Interviewer: A histidine between two cysteines sits at the heart of this site, on a copper chaperone from Pseudomonadota. The target sequence is: MMQFQVEGMSCNHCVGAITRAVKQVDPDARVSADIAAQAVSVEADADVQEVREAIEAAGYPVKG

The binder is an antibody Fv, numbered sequentially along each chain, and it starts as: VH: QVQLVQSGAEVKKPGASVKVSCKASGYTFTGYFMNWVRQAPGQGLEWMGDIEIDIEFIQYDKKFQGRVTMTRDTSISTAYMELSRLRSDDTAVYYCARLVKLPGGLFSMDVWGQGTTVTVSS VL: DIQMTQSPSFLSASVGDRVTITCRASQGVSKALAWYQQKPEKAPKRLIYAVSTLQSGVPSRFSGSGSGTEFTLTISSLQPEDFATYYCQQTYSTPITFGQGTKLEIK

In silico complex, binder last:
Amino acid sequence: MMQFQVEGMSCNHCVGAITRAVKQVDPDARVSADIAAQAVSVEADADVQEVREAIEAAGYPVKG
Amino acid sequence: QVQLVQSGAEVKKPGASVKVSCKASGYTFTGYFMNWVRQAPGQGLEWMGDIEIDIEFIQYDKKFQGRVTMTRDTSISTAYMELSRLRSDDTAVYYCARLVKLPGGLFSMDVWGQGTTVTVSS
Amino acid sequence: DIQMTQSPSFLSASVGDRVTITCRASQGVSKALAWYQQKPEKAPKRLIYAVSTLQSGVPSRFSGSGSGTEFTLTISSLQPEDFATYYCQQTYSTPITFGQGTKLEIK
């Protein structure tokens, strides 16, 4: 389970865009999000840096 | 030029289903959400749901869950909305609209189809 | 669900008038606020998105402002082609919701 703090995740469409980006790294990934906490959780068979970079490339900077 | 072209008008009886198509051109179809919005005669705009075209990430308004199905065929750049168990109060113009991502994690509907009139009458 | 309430529902004005339409959200929508113009038997057309960003090709007499829960569309000098129904829309939370509309008529 990977967890990320993100910026600019304001609605369910943001969750959809992030999910799409992560599934391009691992099509079997499971993605969940807490919009109020600006947090994304990912279950994937991928390197954490690879997933982080995918989220950022989708337009959601990752903190930390 | 970005364009959404919808299928023609439909007349249906109560209890039937209708499937409206929305063919996209002038952009990468799989890069966006497609939304469905309807407007009953003399009434305002009512969002029905949307679909992220690439991964089929779908959201429906509660009012339509159980009766609406949104699909797409990426080989022909076409989105579909099917509404089942039609009632007379489903008489409306049905629009598809492209939802685009904006800076700051915002979204907006920038291009709309011409609308498809669905009339439900006994 | 976020309710969007427009004021007024109907507005009668003369060419050259300054027109203001208000949209109030039942909770904060950040900058996820857009304005649409709809003429009879036509699809809606986006005028303004992200509260105040003018859509390319839309005349500069249209402007948007506001924050949080209260937003305003202004037409600085009304033109004959501006007769239409105007809708605000929030995209902050699903379901996406629209205001009930403001019908703008000529005096």
């Amino acid at each position: 389970m990977m967890q990320f703090q993100v910026e600019g995740m304001s609605c369910n469409h943001c969750v959809g865009a992030i999910t799409r980006a992560v599934k391009q790294v691992d099509p079997d990934a499971r993605v969940s999000a807490d919009i109020a906490a600006q947090a994304v959780s990912v279950e994937a068979d991928a390197d954490v840096q690879e997933v982080r970079e995918a989220i950022e490339a989708a337009g959601y900077p990752v903190k930390g | 030029q970005v364009q959404l072209v919808q299928s023609g008008a439909e007349v249906k009886k109560p209890g039937a289903s209708v499937k409206v198509s929305c063919k996209a051109s002038g952009y990468t179809f799989t890069g966006y959400f497609m939304n469905w919005v309807r407007q009953a005669p003399g009434q305002g705009l009512e969002w029905m749901g949307d679909i992220e075209i690439d991964i089929e990430f779908i959201q429906y308004d509660k009012k339509f869950q159980g009766r609406v199905t949104m699909t797409r065929d990426t080989s022909i750049s076409t989105a579909y909305m099917e509404l089942s168990r039609l009632r007379s109060d489903d008489t409306a113009v049905y629009y598809c609209a492209r939802l685009v991502k904006l800076p700051g994690g915002l979204f907006s509907m920038d291009v709309w189809g011409q609308g498809t009139t669905v009339t439900v009458s006994s | 669900d976020i309710q969007m309430t427009q004021s007024p529902s109907f507005l009668s004005a003369s060419v050259g008038d300054r027109v203001t339409i208000t949209c109030r959200a039942s909770q904060g929508v950040s900058k996820a606020l857009a304005w649409y113009q709809q003429k009879p038997e036509k699809a809606p057309k986006r005028l303004i998105y992200a509260v105040s960003t003018l859509q390319s090709g839309v005349p500069s007499r249209f402007s948007g402002s506001g924050s949080g829960t209260e937003f305003t569309l202004t037409i600085s000098s009304l033109q004959p082609e501006d007769f239409a129904t105007y809708y605000c829309q929030q995209t902050y939370s699903t379901p996406i919701t629209f205001g009930q509309g403001t019908k703008l008529e000529i005096k």

What holds that histidine, and how are substitutions judged?

Designer: Structures and outcomes alike are computed, not measured, with each effect coming from a comparison of modelled interfaces. Target His13 is surrounded by heavy Phe33, Asp50, Leu99 and Phe107 and light Ile96. Farther along its helix, target Arg20 forms salt bridges with heavy Glu52 and Asp54. Each trial modifies the best design so far, the reference, and is compared with it.

Interviewer: What does heavy F33W do in CDR-H1?

Designer: Predicted binding is about the same, so phenylalanine stays. Either ring rests against target His13 and Gly16, suggesting that the larger indole fits but adds little.

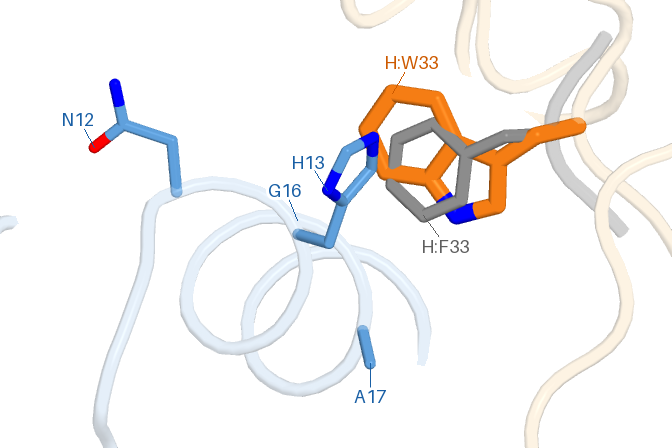
Heavy F33W near target His13 and Gly16, with the old side chain gray, the new one orange and target residues blue. These views use one predicted model apiece and draw its polar contacts as dashes; the discussion ignores those that don't recur across predictions.

Interviewer: And heavy F33P?

Designer: It is predicted to impair binding and is dropped. The variant cannot be placed reliably, but proline probably fails to cover target His13 and Gly16 as both aromatic rings do.

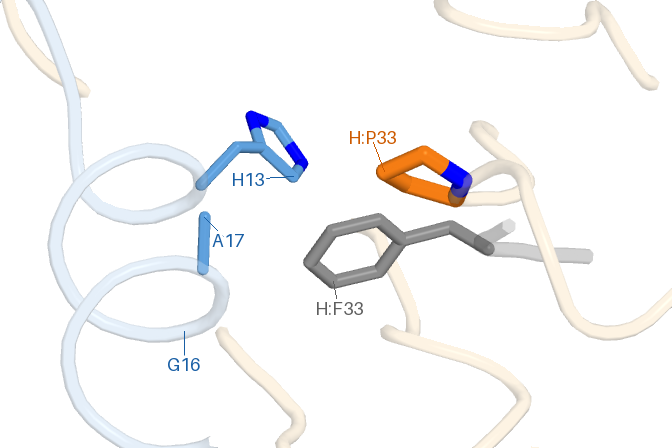
Heavy F33P with target His13, Gly16 and Ala17.

Interviewer: What about heavy D50Q and G105L with light I96T?

Designer: The calculation disfavors the set. In the reference, heavy Asp50 hydrogen-bonds to target His13, light Ile96 lies against that ring, and heavy Gly105 grazes target Gly8, Cys14 and Tyr60. The new contacts are uncertain. Disturbing the histidine's surroundings may matter, but no single substitution can be blamed.

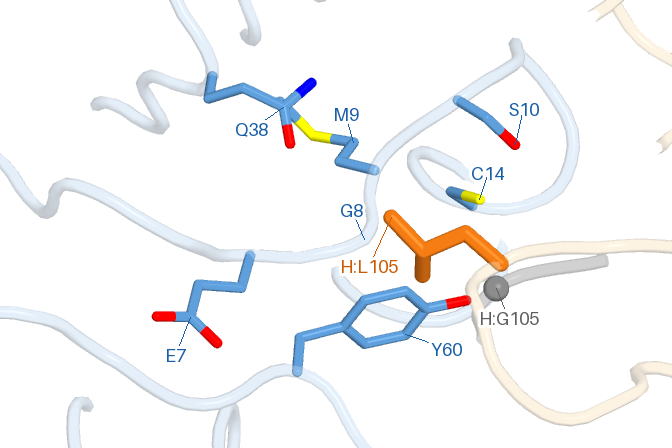
Heavy G105L, laid onto the reference pose, near target Gly8, Cys14 and Tyr60.

Interviewer: How does light T94S fare in CDR-L3?

Designer: Expected affinity hardly moves, and the reference stands. Both small hydroxyl side chains only brush target Asn12 and His13, so threonine's methyl group seems dispensable.

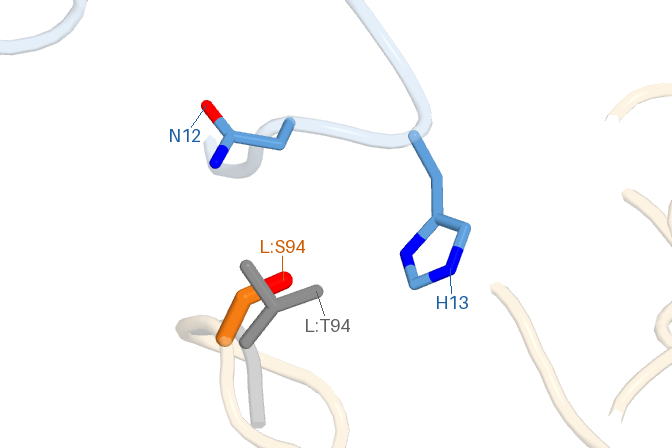
Light T94S beside target Asn12 and His13.

Interviewer: And the same exchange nearby, light T91S?

Designer: The calculation has no real preference, so threonine remains. Either residue makes only glancing contact with target Cys11.

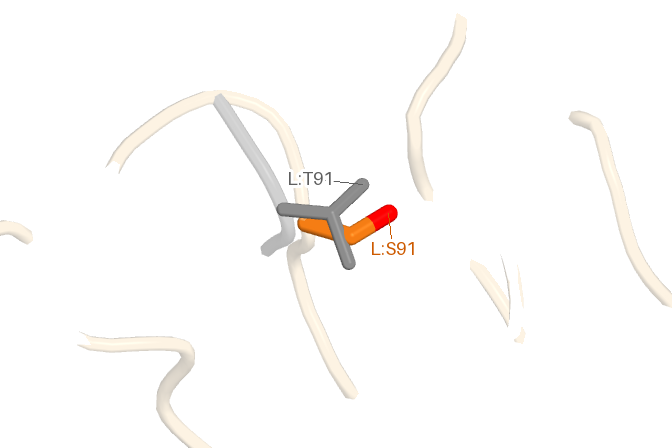
Light T91S, with no target residue close enough to draw.

Interviewer: What happens with light T94D?

Designer: It is predicted to improve binding and becomes the reference. Where threonine hardly reached, aspartate settles against target Asn12 and hydrogen-bonds to its backbone, its side chain and target His13. Since serine changes little, the gain plausibly comes from a carboxylate accepting hydrogen bonds that a short hydroxyl side chain misses.

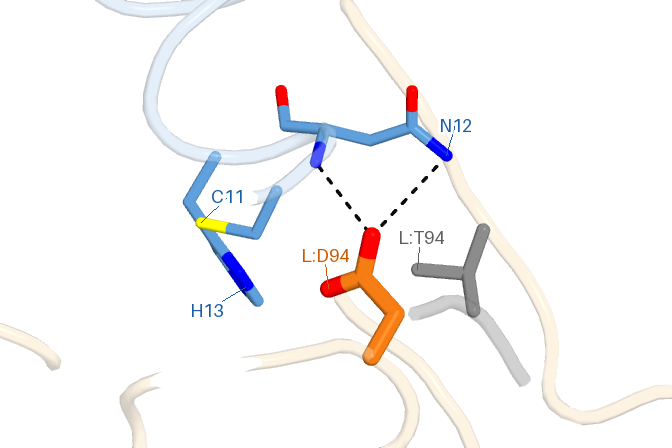
Light T94D with target Cys11, Asn12 and His13.

Interviewer: What about heavy K101R and F107L with light S93N?

Designer: Together they are expected to reduce affinity, and none is kept. In the reference, heavy Lys101 hydrogen-bonds to the backbone of target Ala58, heavy Phe107 covers target His13 and Cys14, and light Ser93 skims target Ser10 and Cys11. Losing the aromatic ring could hurt, but without a dependable pose the cause stays open.

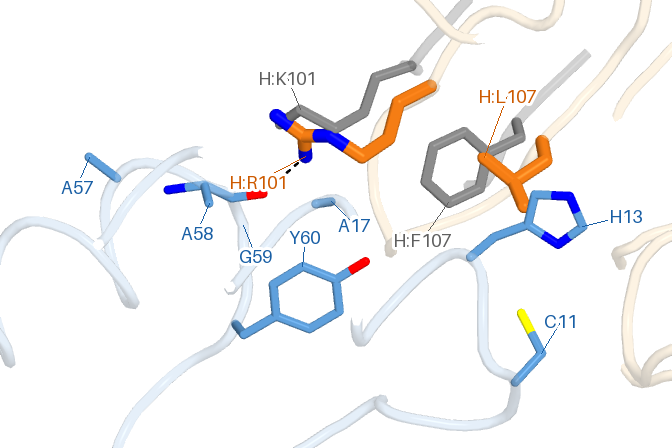
Heavy K101R and F107L near target Cys11, His13, Ala58 and Tyr60.

Interviewer: And heavy F57H and G105Y with light D94L?

Designer: This trial is strongly disfavored by the calculation, and its geometry is uncertain. Leucine cannot make the side-chain hydrogen bonds of light Asp94. Histidine is more polar than heavy Phe57, which lies along target Asn12, Val15 and Gly16. Tyrosine adds bulk where heavy Gly105 just reaches target Cys14, Gly59 and Tyr60. Any of these could contribute.

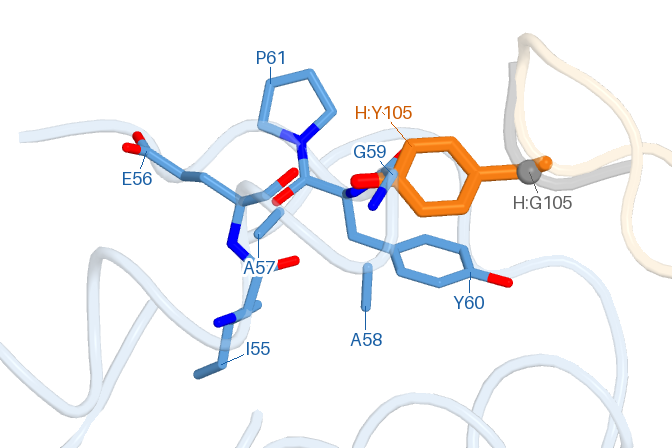
Heavy G105Y, laid onto the reference pose, near target Ala58, Gly59 and Tyr60.

Interviewer: What does heavy G104P do in CDR-H3?

Designer: It leaves predicted binding essentially unchanged and is not adopted. Glycine grazes target Gly59, while proline makes no lasting contact. The loop apparently tolerates a stiffer residue here.

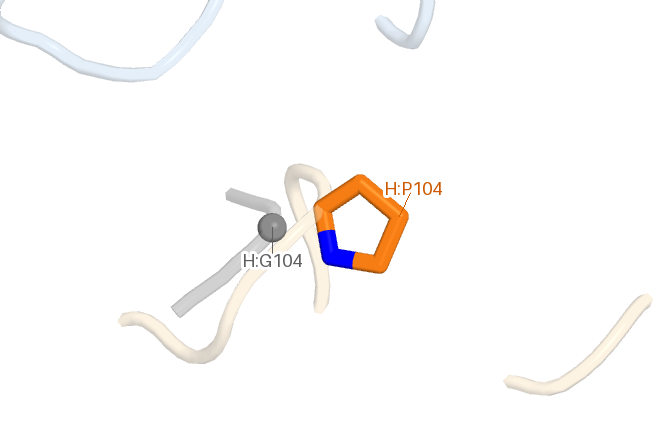
Heavy G104P, with no target residue within drawing range.

Interviewer: And heavy E52R in CDR-H2?

Designer: It is expected to reduce affinity sharply, so glutamate stays. Heavy Glu52 lies against target Arg20 and forms a salt bridge with it. No trustworthy pose emerges for the variant, but reversing the charge probably replaces attraction with repulsion.

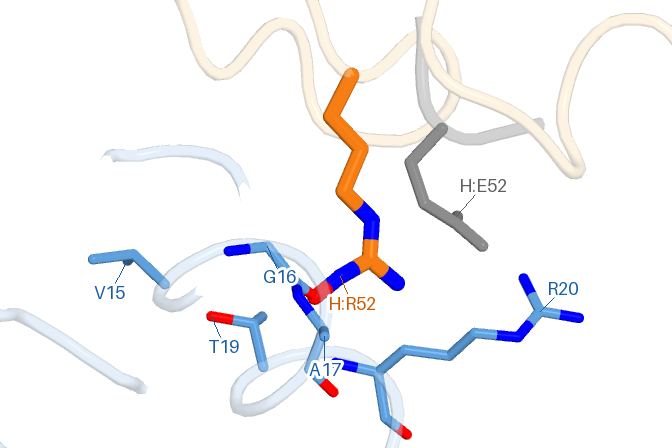
Heavy E52R near target Gly16, Thr19 and Arg20.

Interviewer: How do heavy D54L, K101F and G104P fare?

Designer: The calculation favors them, and all three enter the reference. Heavy Leu54 trades a salt bridge with target Arg20 for packing against both Arg20 and Gln24. Heavy Phe101 rests on target Ala58 instead of hydrogen-bonding to its backbone. Heavy Pro104 only brushes target Gly59, as glycine did, but heavy Pro103 now sits against that residue. Added nonpolar contact may outweigh the lost polar bonds. G104P alone was neutral, and the other substitutions are not separated, so the credit belongs to the set.

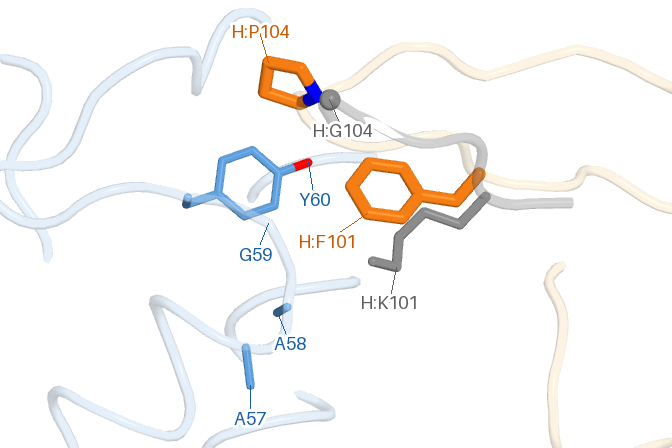
Heavy K101F and G104P with target Ala57, Ala58, Gly59 and Tyr60.

Interviewer: What about heavy I55E?

Designer: It is predicted to impair binding severely and is discarded. Isoleucine spans target Thr19, Arg20 and Lys23, whereas glutamate keeps only Lys23, forming a salt bridge. Heavy Glu52 and Leu54 also lose their packing against target Arg20, and heavy Gln59 loses its hydrogen bond to target His13. Heavy Pro104 and Gly105 pick up contacts with target Ala58, but neither these nor the new charge pair appear to repay the loosened hold on the helix.

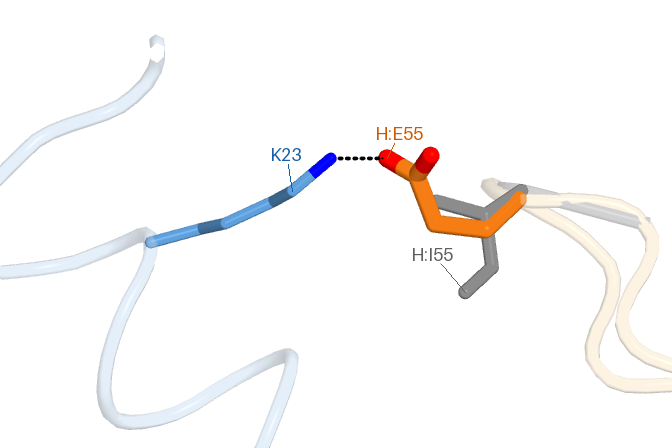
Heavy I55E and target Lys23, with the old binder laid onto the new pose.

Interviewer: And heavy I55L, F101L and F107Y?

Designer: The calculation disfavors them by a wide margin. Heavy Leu55 keeps isoleucine's partners, and heavy Tyr107 retains target His13 and Cys14 while adding a hydrogen bond to target Tyr60. However, heavy Leu101 only skims target Ala58 and Tyr60, and heavy Glu52 no longer packs against target Arg20. Thinner packing is a possible cause, though the substitutions cannot be judged individually.

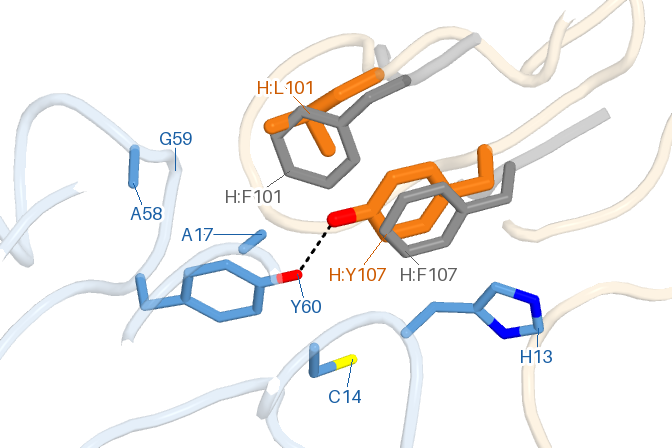
Heavy F107Y and F101L near target His13, Cys14, Ala58 and Tyr60.

Interviewer: What does heavy V100P do?

Designer: It is expected to enhance affinity greatly and is carried forward. Neither valine nor proline steadily touches the target, but their CDR-H3 neighbors change partners. Heavy Phe101 gains target Ala17 and Arg20, and heavy Pro104 takes over target Gly59 from heavy Pro103. Elsewhere, heavy Phe33 loses target Gly16. Proline restricts the backbone, so it may favor a loop shape that presents those neighbors better.

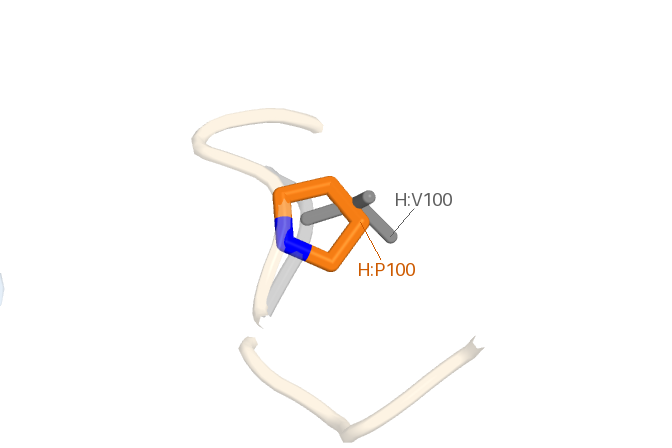
Heavy V100P, with no target residue near enough to show.

Interviewer: And light Y92W?

Designer: Modelled affinity stays about level, so tyrosine is retained. Both residues lean on target Ser10 and hydrogen-bond to it through their own backbone, which may explain why ring size matters little.

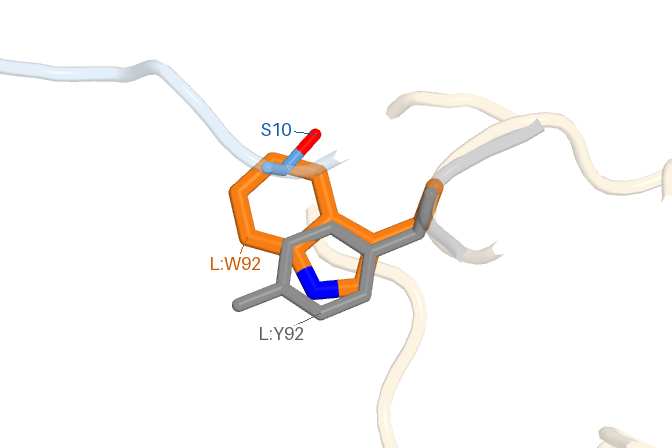
Light Y92W beside target Ser10.

Interviewer: What about heavy G31D and P104G with light D94T?

Designer: The combination is predicted to impair binding greatly, and the reference holds. Heavy Asp31 forms a salt bridge with target Arg20, which glycine scarcely reached, and heavy Phe57 and Gln59 gain contacts with target Asn12. But heavy Gly104 loosens proline's contact with target Gly59 and Tyr60, and light Thr94 gives up aspartate's hydrogen bonds to target Asn12. Packing is also lost between heavy Glu52 and target Arg20, and between heavy Phe107 and target Cys11. The earlier light T94D trial makes that reversal a likely contributor, though its share is unknown.

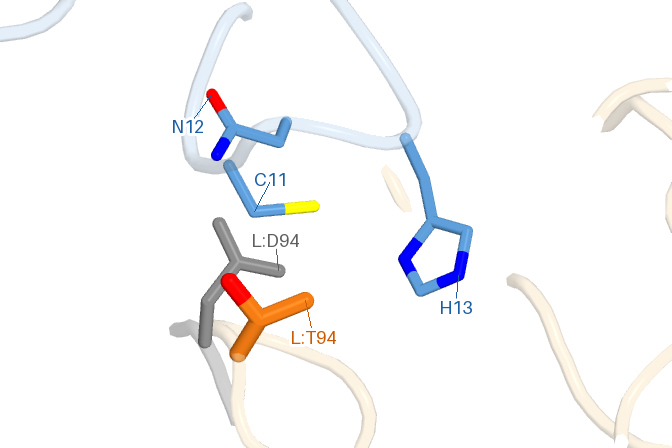
Light D94T with target Cys11, Asn12 and His13.

Interviewer: Which design comes out best overall?

Designer: The one carrying heavy D54L, V100P, K101F and G104P with light T94D. It is predicted to bind far better than the start, with moderate confidence in the modelled interface. Its sequence is: VH: QVQLVQSGAEVKKPGASVKVSCKASGYTFTGYFMNWVRQAPGQGLEWMGDIEILIEFIQYDKKFQGRVTMTRDTSISTAYMELSRLRSDDTAVYYCARLPFLPPGLFSMDVWGQGTTVTVSS VL: DIQMTQSPSFLSASVGDRVTITCRASQGVSKALAWYQQKPEKAPKRLIYAVSTLQSGVPSRFSGSGSGTEFTLTISSLQPEDFATYYCQQTYSDPITFGQGTKLEIK

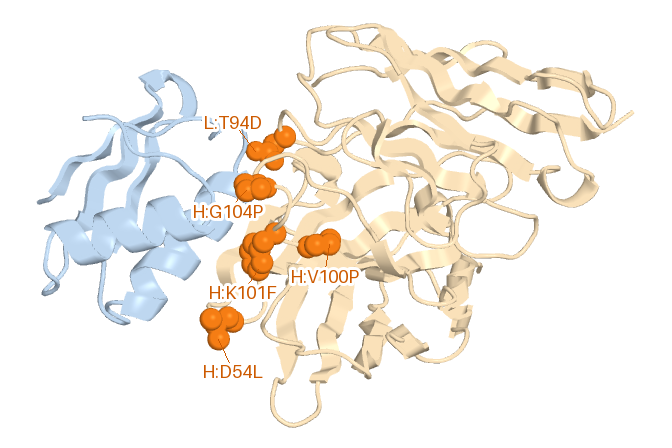
The whole final complex, with the target pale blue, the binder pale orange and the side chains that differ from the start as orange spheres.

Interviewer: So what does this target want from a binder?

Designer: The predictions favor enclosing target His13 with aromatic and aliphatic side chains at heavy 33, 99 and 107 and light 96, plus hydrogen bonds from heavy Asp50 and Gln59. Beside it, target Asn12 is best served by a carboxylate at light 94. Along the helix around target Arg20, they favor an acid at heavy 52 amid hydrophobic residues at heavy 54, 55, 57 and 101, though Leu54 and Phe101 have support only as part of a set. Proline at heavy 100 appears to shape CDR-H3, where heavy Pro104 meets target Gly59 and Tyr60.

They argue against proline at heavy 33, a positive charge at heavy 52 and an acid at heavy 55. Larger rings at heavy 33 or light 92 bring no predicted gain, and an extra salt bridge or hydrogen bond is not favored when existing packing is lost along with it.